Biochemist: The target is a ribosomal-protein-alanine acetyltransferase from Gammaproteobacteria: MIIRPLAVTDAPLVHDFFVRNWHHLKPWVPQLAVSYKDAAQCASGVTRLVEAAQSGSSIRFLLLTDDQTQLVASCTLSQIVHGPFQACYMGYDIDAAYEGKGLMRALCQHAIAHAFGPLKLHRIMANYMPHNNRSARLLKRLGFKIEGVAQNYLEINGRWENHVLTALTHHQSPTSRFQ

The starting design is a 66-residue minibinder: MSPFNYWDFGFSSEEDIELLLRQLRHALEQDDDDDDDSESSFFKRFRKFMLIRWLITNLIQAIKAQ

Backbone model:
């Protein structure tokens, strides 16, 4: 398994991942079917993500098979804000066939290390729908703490869904109390 | 699964613009003034601001794609 940033040439892999996993992803995300079923729209989205990485507002990491012919998982740091907040959001997905193998955790750990190291962020936020038990377990294992619930946070498949709000804070010296 | 993994992708159709407008209107119309002023409440308001900023950014991009 190889971990690296998204490149513009990865668009066919991203499209293939989306088509293979659409029915698995659909319950959890708005609007995936409209944008990424079309290969040209997917390629345009990948280009925008690479541009966002160049400007520092977001970065997407891929987990690939060793021969790099298949996209297994992705993890995105998005809405990167420097200054007094030093924060971002983290999103992730994995191919249904690769679940339960510790692969998503390994990819998220790589992204977290990037956020706290090179990006010098203090705080990573991640949200999930209350029924998403895989996300709840993953985030807990990664050390994220629940901060609350946002009522009717996003419209998913025609319904306004609550989201559990979590965050991971960068741990410092033993005198720190904010983790 | 987090919605932020897929909201950065390719919003460009009129249906996309309508969805973004509906989500933005909803976020702006929610009233959080009953919360106390705890640290938890502060970060909840910050997260709402981040969501609204994200929606506006993507809406502008989708309109420019017309």
């Amino acid at each position: 398994m190889i971990i690296r940033p998204l490149a513009v040439t990865d668009a066919p892999l991203v499209h293939d991942f989306f088509v293979r996993n659409w029915h698995h992803l659909k319950p959890w995300v708005p609007q995936l079917a409209v944008s990424y079923k079309d290969a040209a729209q997917c390629a345009s989205g990948v280009t925008r993500l690479v541009e966002a990485a160049q400007s520092g507002s977001s970065i997407r990491f891929l987990l690939l098979t060793d021969d790099q012919t298949q996209l297994v998982a992705s993890c995105t740091l998005s809405q990167i804000v420097h200054g007094p907040f030093q924060a971002c959001y983290m999103g992730y997905d994995i191919d249904a066939a690769y679940e339960g193998k510790g692969l998503m955790r390994a990819l998220c750990q790589h992204a977290i290390a990037h956020a706290f190291g090179p990006l010098k962020l203090h705080r990573i936020m991640a949200n999930y729908m209350p029924h998403n038990n895989r996300s709840a377990r993953l985030l807990k294992r990664l050390g994220f703490k629940i901060e609350g619930v946002a009522q009717n946070y996003l419209e998913i498949n025609g319904r306004w869904e609550n989201h559990v709000l979590t965050a991971l804070t960068h741990h410092q010296s033993p005198t720190s109390r904010f983790q | 699964m987090s919605p932020f993994n897929y909201w950065d992708f390719g919003f460009s159709s009129e249906e996309d613009i309508e969805l973004l407008l509906r989500q933005l209107r909803h976020a702006l119309e929610q009233d959080d003034d009953d919360d106390d002023d705890s640290e938890s409440s502060f970060f909840k308001r910050f997260r709402k601001f981040m969501l609204i900023r994200w929606l506006i950014t993507n809406l502008i991009q989708a309109i420019k794609a017309q």

Where do they meet?

Structural biologist: The binder's N-terminal loop lies among target residues including Trp28, Tyr89 and Asp93. Its first helix meets the target's Glu155 and Trp160, and its second crosses Phe85, Met125 and Glu147. All the structures and binding outcomes we discuss are computed, not measured.

Biochemist: Are the binder substitutions Phe4Leu, Leu19Met and Arg22Leu together likely to strengthen binding?

Structural biologist: No, they probably weaken it greatly. Loop residue Phe4 originally rests against the target's Tyr89 and Tyr153, while on the first helix Leu19 touches target Gln31 and Arg22 pairs with target Glu155. The variant has no reliable docking position, so the cause is unclear.

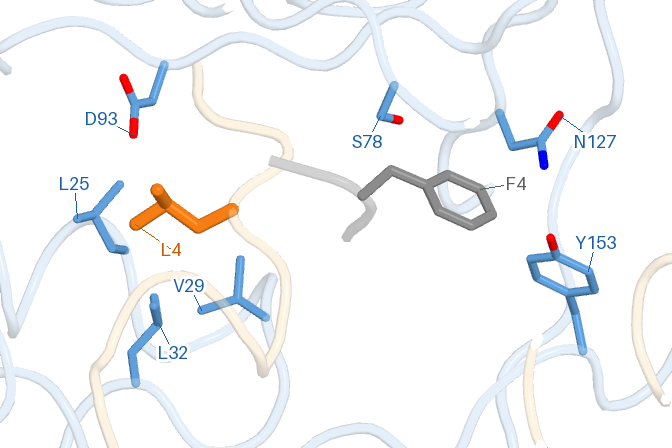
Phe4Leu, laid onto the earlier design's pose near target Val29, Leu32 and Tyr153, with the old side chain gray, the new one orange and target residues blue. Here and below, any dashes link polar atoms that lie close in one sampled model; the text follows the consensus of the predictions, so the two can differ.

Biochemist: Does Gln23Met, on the first helix, impair binding?

Structural biologist: No, it improves predicted binding. Methionine gives up a hydrogen bond to the backbone of target Glu155, but still packs against Glu155 and Trp160 and adds Leu154. A flexible, nonpolar chain seems to suit these greasy neighbours. We keep it.

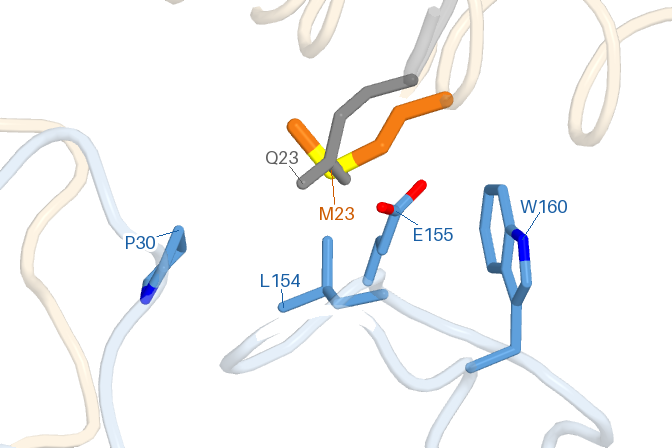
Gln23Met with target Leu154, Glu155 and Trp160.

Biochemist: Is the variant with Phe42Leu, Phe43Lys and Arg47His, all on the second helix, an improvement or a regression?

Structural biologist: A predicted improvement, and all three carry forward. Leu42 lets go of target Phe85. Position 43 trades packing on target Arg123 for a salt bridge to Glu147. Arg47 puts a positive charge beside that same arginine, whereas His47 avoids this and hydrogen-bonds to target Tyr89 and Glu147. Better charge matching is plausible, though the credit can't be divided.

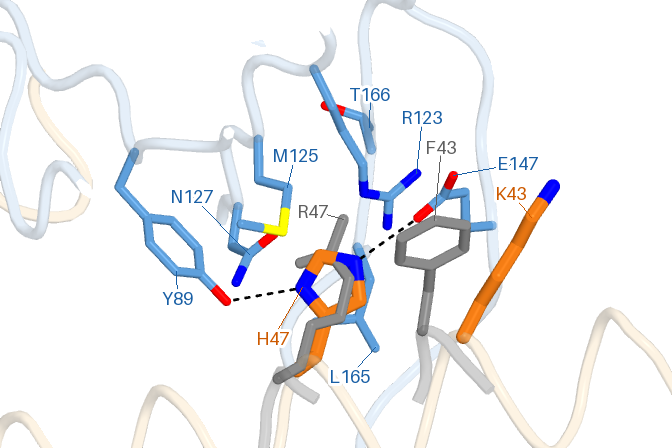
Arg47His and Phe43Lys with target Tyr89, Arg123 and Glu147.

Biochemist: Do Leu19Met, Lys43Ser and His47Gln cost us anything?

Structural biologist: Yes, predicted binding drops. Ser43 offers target Glu147 only a hydrogen bond in place of the salt bridge, and Gln47 bonds to target Asn127 instead of Glu147. Met19 loses contact with target Glu155. A looser hold on Glu147 may be responsible.

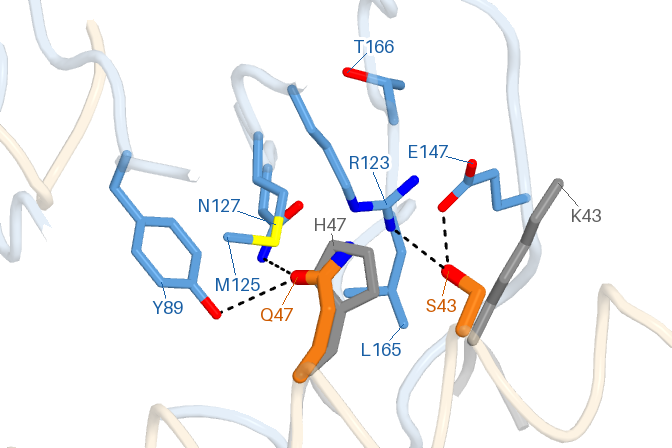
His47Gln and Lys43Ser with target Tyr89, Asn127 and Glu147.

Biochemist: Is Trp54Thr, further along the second helix, likely to strengthen binding?

Structural biologist: Yes, likely, so it stays. Both side chains touch target Gln79, while the binder's Phe46 gains packing on target Ala87 and Arg123, and a few other contacts shift. Shedding the bulky ring may let the helix settle better.

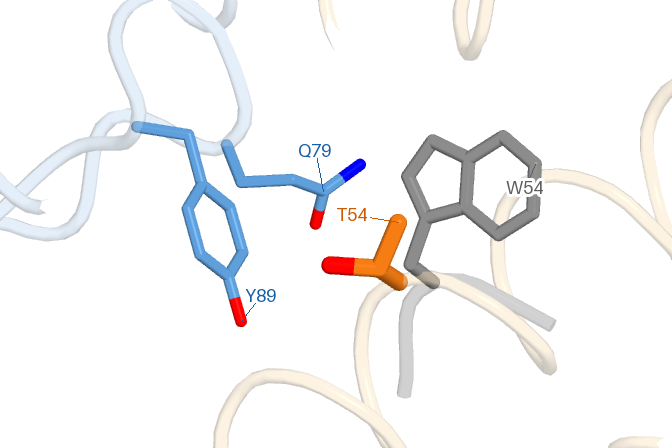
Trp54Thr with target Gln79 and Tyr89.

Biochemist: Does combining Asp16Glu, Lys43Ala and Gln61Met impair binding?

Structural biologist: Yes, predicted binding is badly impaired, and no dependable complex emerges. Asp16 and Gln61, one on each helix, only graze the target beforehand. That makes the loss of Lys43's salt bridge to target Glu147 the natural suspect, though it isn't isolated.

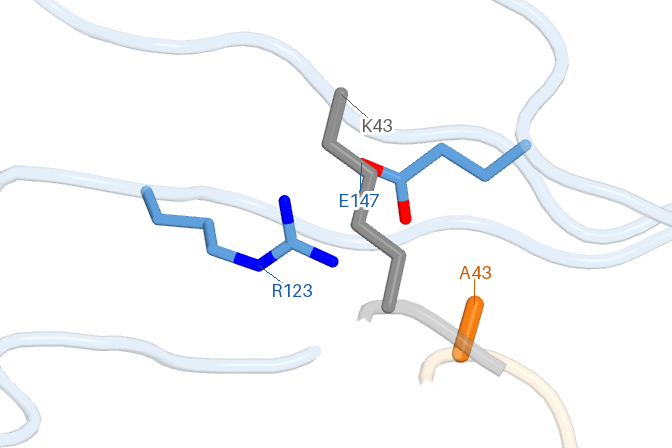
Lys43Ala with target Arg123 and Glu147.

Biochemist: How does Trp7Phe with Asp16Leu and Met50Tyr compare with the best design so far?

Structural biologist: It is a large predicted regression. In the best design so far, loop residue Trp7 contacts target Leu154, Asp16 is peripheral, and Met50 on the second helix lies against target Val81, Tyr89 and Met125. The variant's placement is too uncertain to show which change matters.

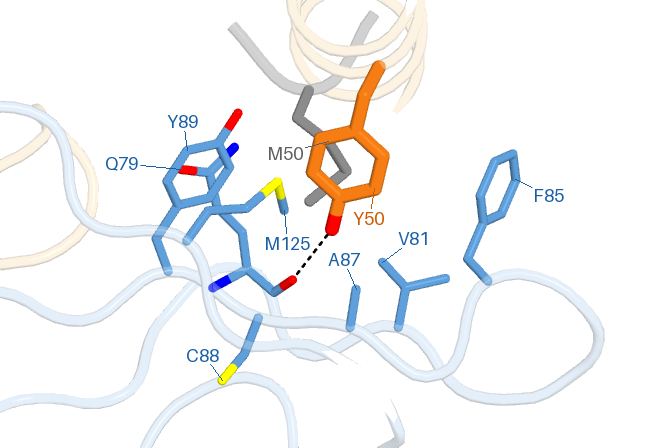
Met50Tyr with target Val81, Tyr89 and Met125.

Biochemist: Is there any cost to Pro3Phe with Met50Phe?

Structural biologist: No, the pair gains predicted binding, and we keep both. The binder shifts position. Where Pro3 only skims the surface, Phe3 nestles against the target's 90–92 and 126–128 stretches and forms a backbone hydrogen bond with Tyr92. Phe50 retains methionine's partners and adds target Gln79, Phe85, Ala87 and Cys88. Both rings appear to fill available space, but this variant can't separate their effects.

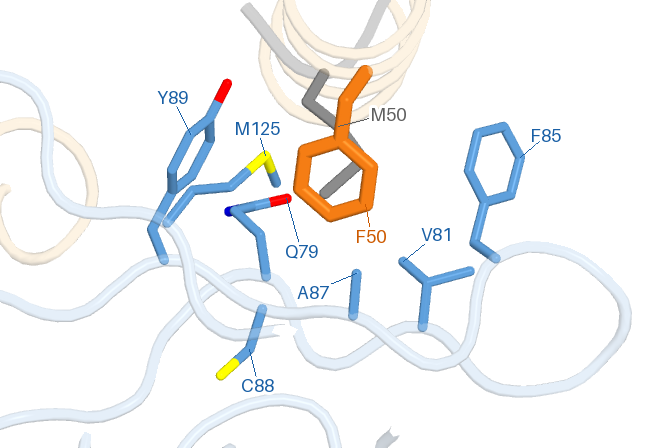
Met50Phe with target Val81, Phe85, Ala87, Tyr89 and Met125.

Biochemist: Is Phe50Leu likely to strengthen binding?

Structural biologist: No, it probably weakens it sharply. Of the ring's partners on the target, leucine retains only Tyr89 and Met125. Being hydrophobic is apparently not enough, and this shorter, branched chain may lack the reach to cover the patch.

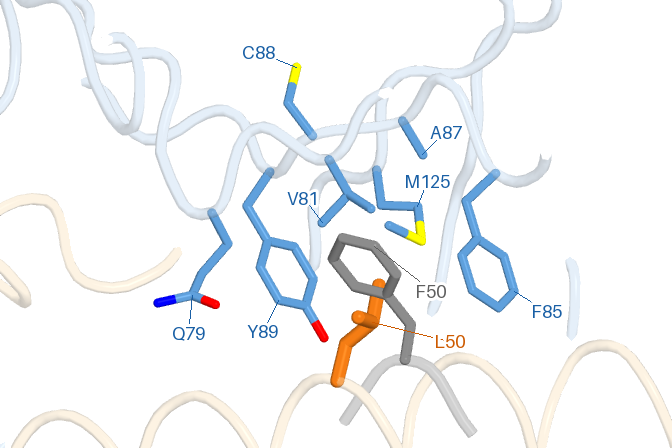
Phe50Leu with target Val81, Phe85, Tyr89 and Met125.

Biochemist: Do Arg22Met and Lys43Glu impair binding?

Structural biologist: Yes, the prediction is for weaker binding. Met22 leans on target Trp160 instead of pairing with Glu155, and Glu43 sets a negative charge beside target Glu147. Two salt bridges disappear and a likely repulsion arrives, any of which could contribute.

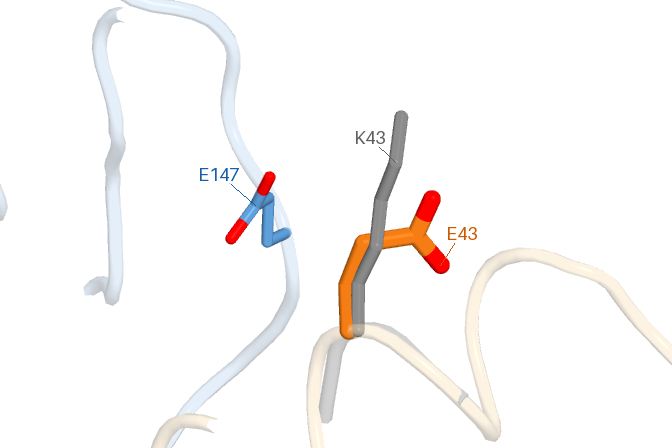
Lys43Glu with target Glu147.

Biochemist: Is Phe50Lys with Arg53Tyr an improvement or a regression?

Structural biologist: Neither; it is predicted to perform on par, so we don't adopt it. Lys50 still spans most of the patch, including target Val81, Phe85 and Ala87, and hydrogen-bonds to the backbone of Gln79. One helical turn away, Tyr53 touches target Val81 and Phe85 just as arginine does. Lysine's long chain may supply the reach leucine lacks, although Tyr53 could be compensating.

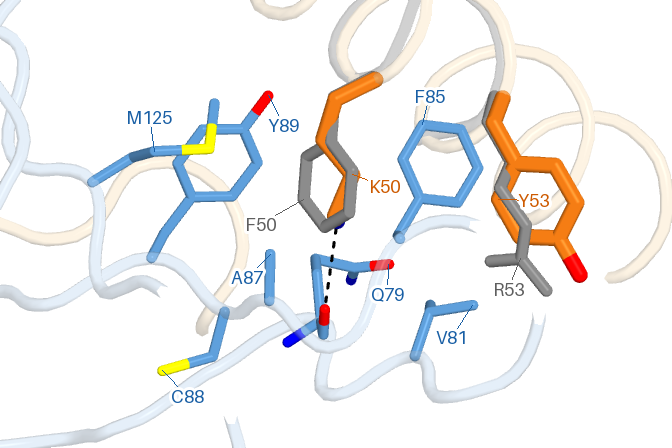
Phe50Lys and Arg53Tyr with target Gln79, Val81 and Phe85.

Biochemist: Do we lose anything with Trp7Gln and Arg22Trp?

Structural biologist: Yes, a great deal of predicted binding. The pair removes a ring that now lies against target Gln79, Tyr89 and Leu154, along with the charge that pairs with Glu155. No convincing arrangement results, so either loss could be to blame.

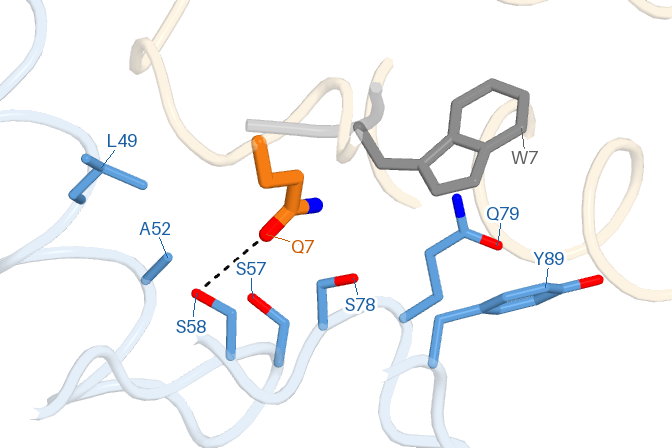
Trp7Gln with target Ser78, Gln79 and Tyr89.

Biochemist: Are Asn5His and Gly10Trp, both in the loop, likely to strengthen binding?

Structural biologist: No, they probably weaken it. Asn5 hydrogen-bonds to target Ser78 and the backbone of Thr76, whereas His5 bonds to Arg60, Thr76 and Asp93. Trp10 reaches target Tyr36 and Cys42, which glycine doesn't. But the binder moves, and its Phe3 loses target Met90 and Gly91. The added bulk may unseat the loop.

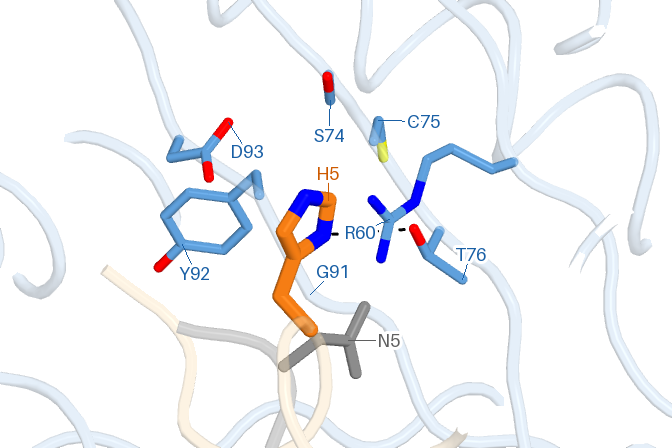
Asn5His with target Arg60, Thr76 and Asp93.

Biochemist: Does Asn5Gly with Met23Phe impair binding?

Structural biologist: Yes, modelled binding is impaired. Phe23 has the same target neighbours as methionine, but Gly5 forfeits asparagine's hydrogen bonds, and nearby loop contacts fall away. I suspect a less well anchored loop, without being able to clear Phe23.

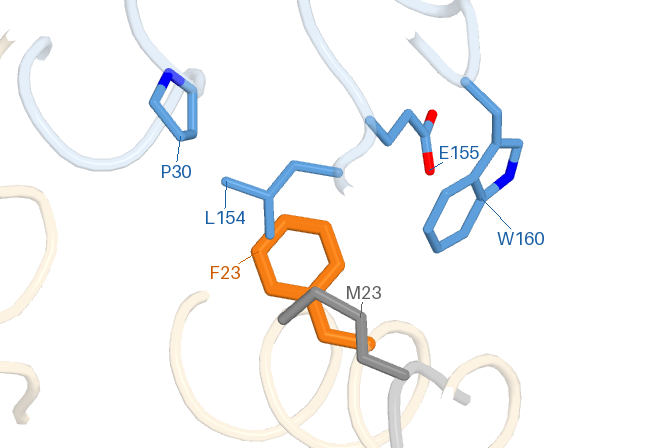
Met23Phe with target Leu154, Glu155 and Trp160.

Biochemist: Is Lys44Ile, on the second helix, a step forward or back?

Structural biologist: Neither; predicted binding is about equal, and lysine stays. Both residues simply rest against target Gly148. Lys44 has no salt bridge to lose, which may explain why its charge seems dispensable.

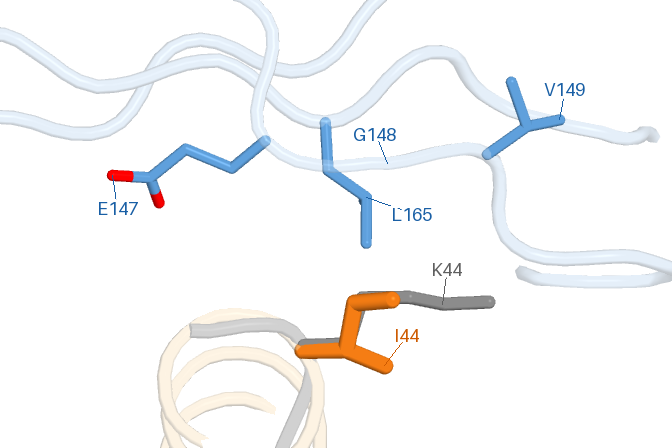
Lys44Ile with target Glu147, Gly148 and Val149.

Biochemist: Do Phe3Pro and Arg53Tyr cost us anything?

Structural biologist: No, predicted binding holds, though the best design so far stands. Pro3 covers less, touching target Tyr92, Tyr128 and Ser135, but the binder's Ser2 takes over the bond to Tyr92's backbone. Tyr53 keeps arginine's contacts. This suggests Phe50 supplied more of the earlier gain than Phe3, unless Tyr53 masks a loss.

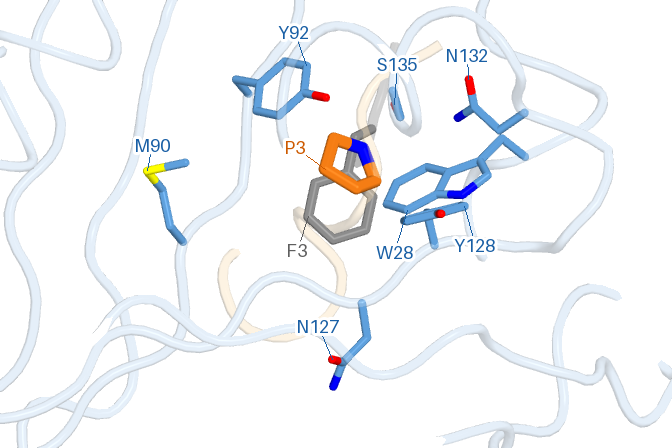
Phe3Pro with target Tyr92, Tyr128 and Ser135.

Biochemist: Are Trp7Phe, Met23Gly and Lys44Ser likely to strengthen binding?

Structural biologist: No, they probably weaken it severely. Phe7 keeps target Gln79 and Tyr89 but misses Leu154. Gly23 also loses Leu154, scarcely brushes target Trp160, and may destabilize its helix. Ser44 makes little contact. Uncovering Leu154 from both sides is a plausible cause.

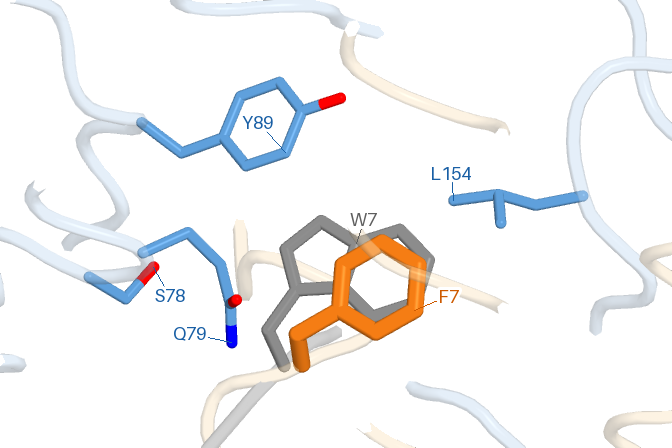
Trp7Phe with target Gln79, Tyr89 and Leu154.

Biochemist: Do Phe4Val, Arg22Tyr and Phe50Pro impair binding?

Structural biologist: Yes, predicted binding falls steeply, leaving no trustworthy model of the complex. The variant shrinks a side chain resting on target Val29, removes the salt bridge to Glu155, and replaces the broadly packed Phe50 with a residue that tends to break helices. Any of these could matter.

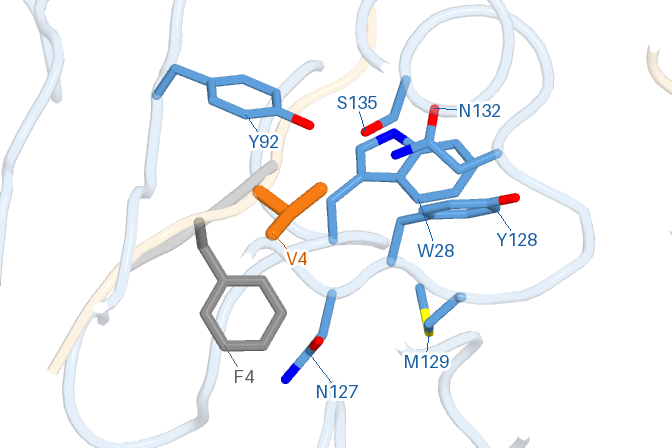
Phe4Val with target Trp28, Tyr92 and Tyr128.

Biochemist: Which design is best overall?

Structural biologist: The one carrying Pro3Phe, Gln23Met, Phe42Leu, Phe43Lys, Arg47His, Met50Phe and Trp54Thr. It is predicted to bind far better than the start, with a confidently modelled interface.

Its sequence is: MSFFNYWDFGFSSEEDIELLLRMLRHALEQDDDDDDDSESSLKKRFHKFFLIRTLITNLIQAIKAQ

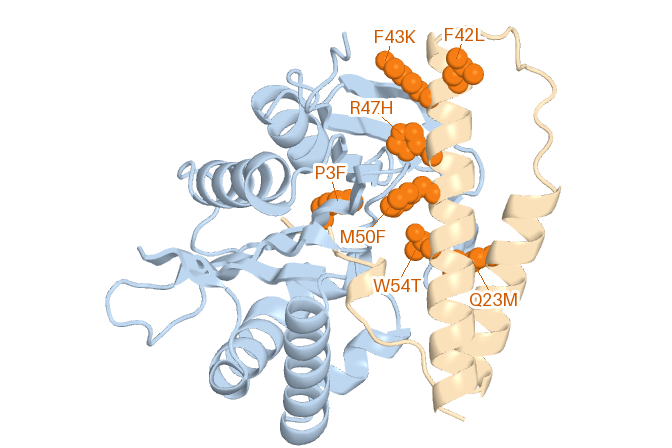
The final complex, with the target pale blue, the binder pale orange and side chains that differ from the start as orange spheres.

Biochemist: So what does this target want from a binder?

Structural biologist: On the second helix, the predictions favor a side chain at 50 that spans the target's Val81, Phe85, Tyr89 and Met125, as phenylalanine does, and threonine over tryptophan at 54. They favor Lys43 and His47 facing target Glu147, while positions 44 and 53 look tolerant.

On the first helix, they favor methionine at 23 against target Leu154 and Trp160, and Arg22 opposite Glu155. In the loop, they favor keeping Trp7 for packing and Asn5 for hydrogen bonds, with either phenylalanine or proline at 3. Support for residues 5, 7, 22, 43 and 47 is less direct, since they only change alongside others.

The clearest thing to avoid is leucine at 50. More tentatively, the predictions discourage proline or glycine at helical contact positions, a negative charge beside target Glu147, and extra bulk at 5 and 10 that displaces the loop.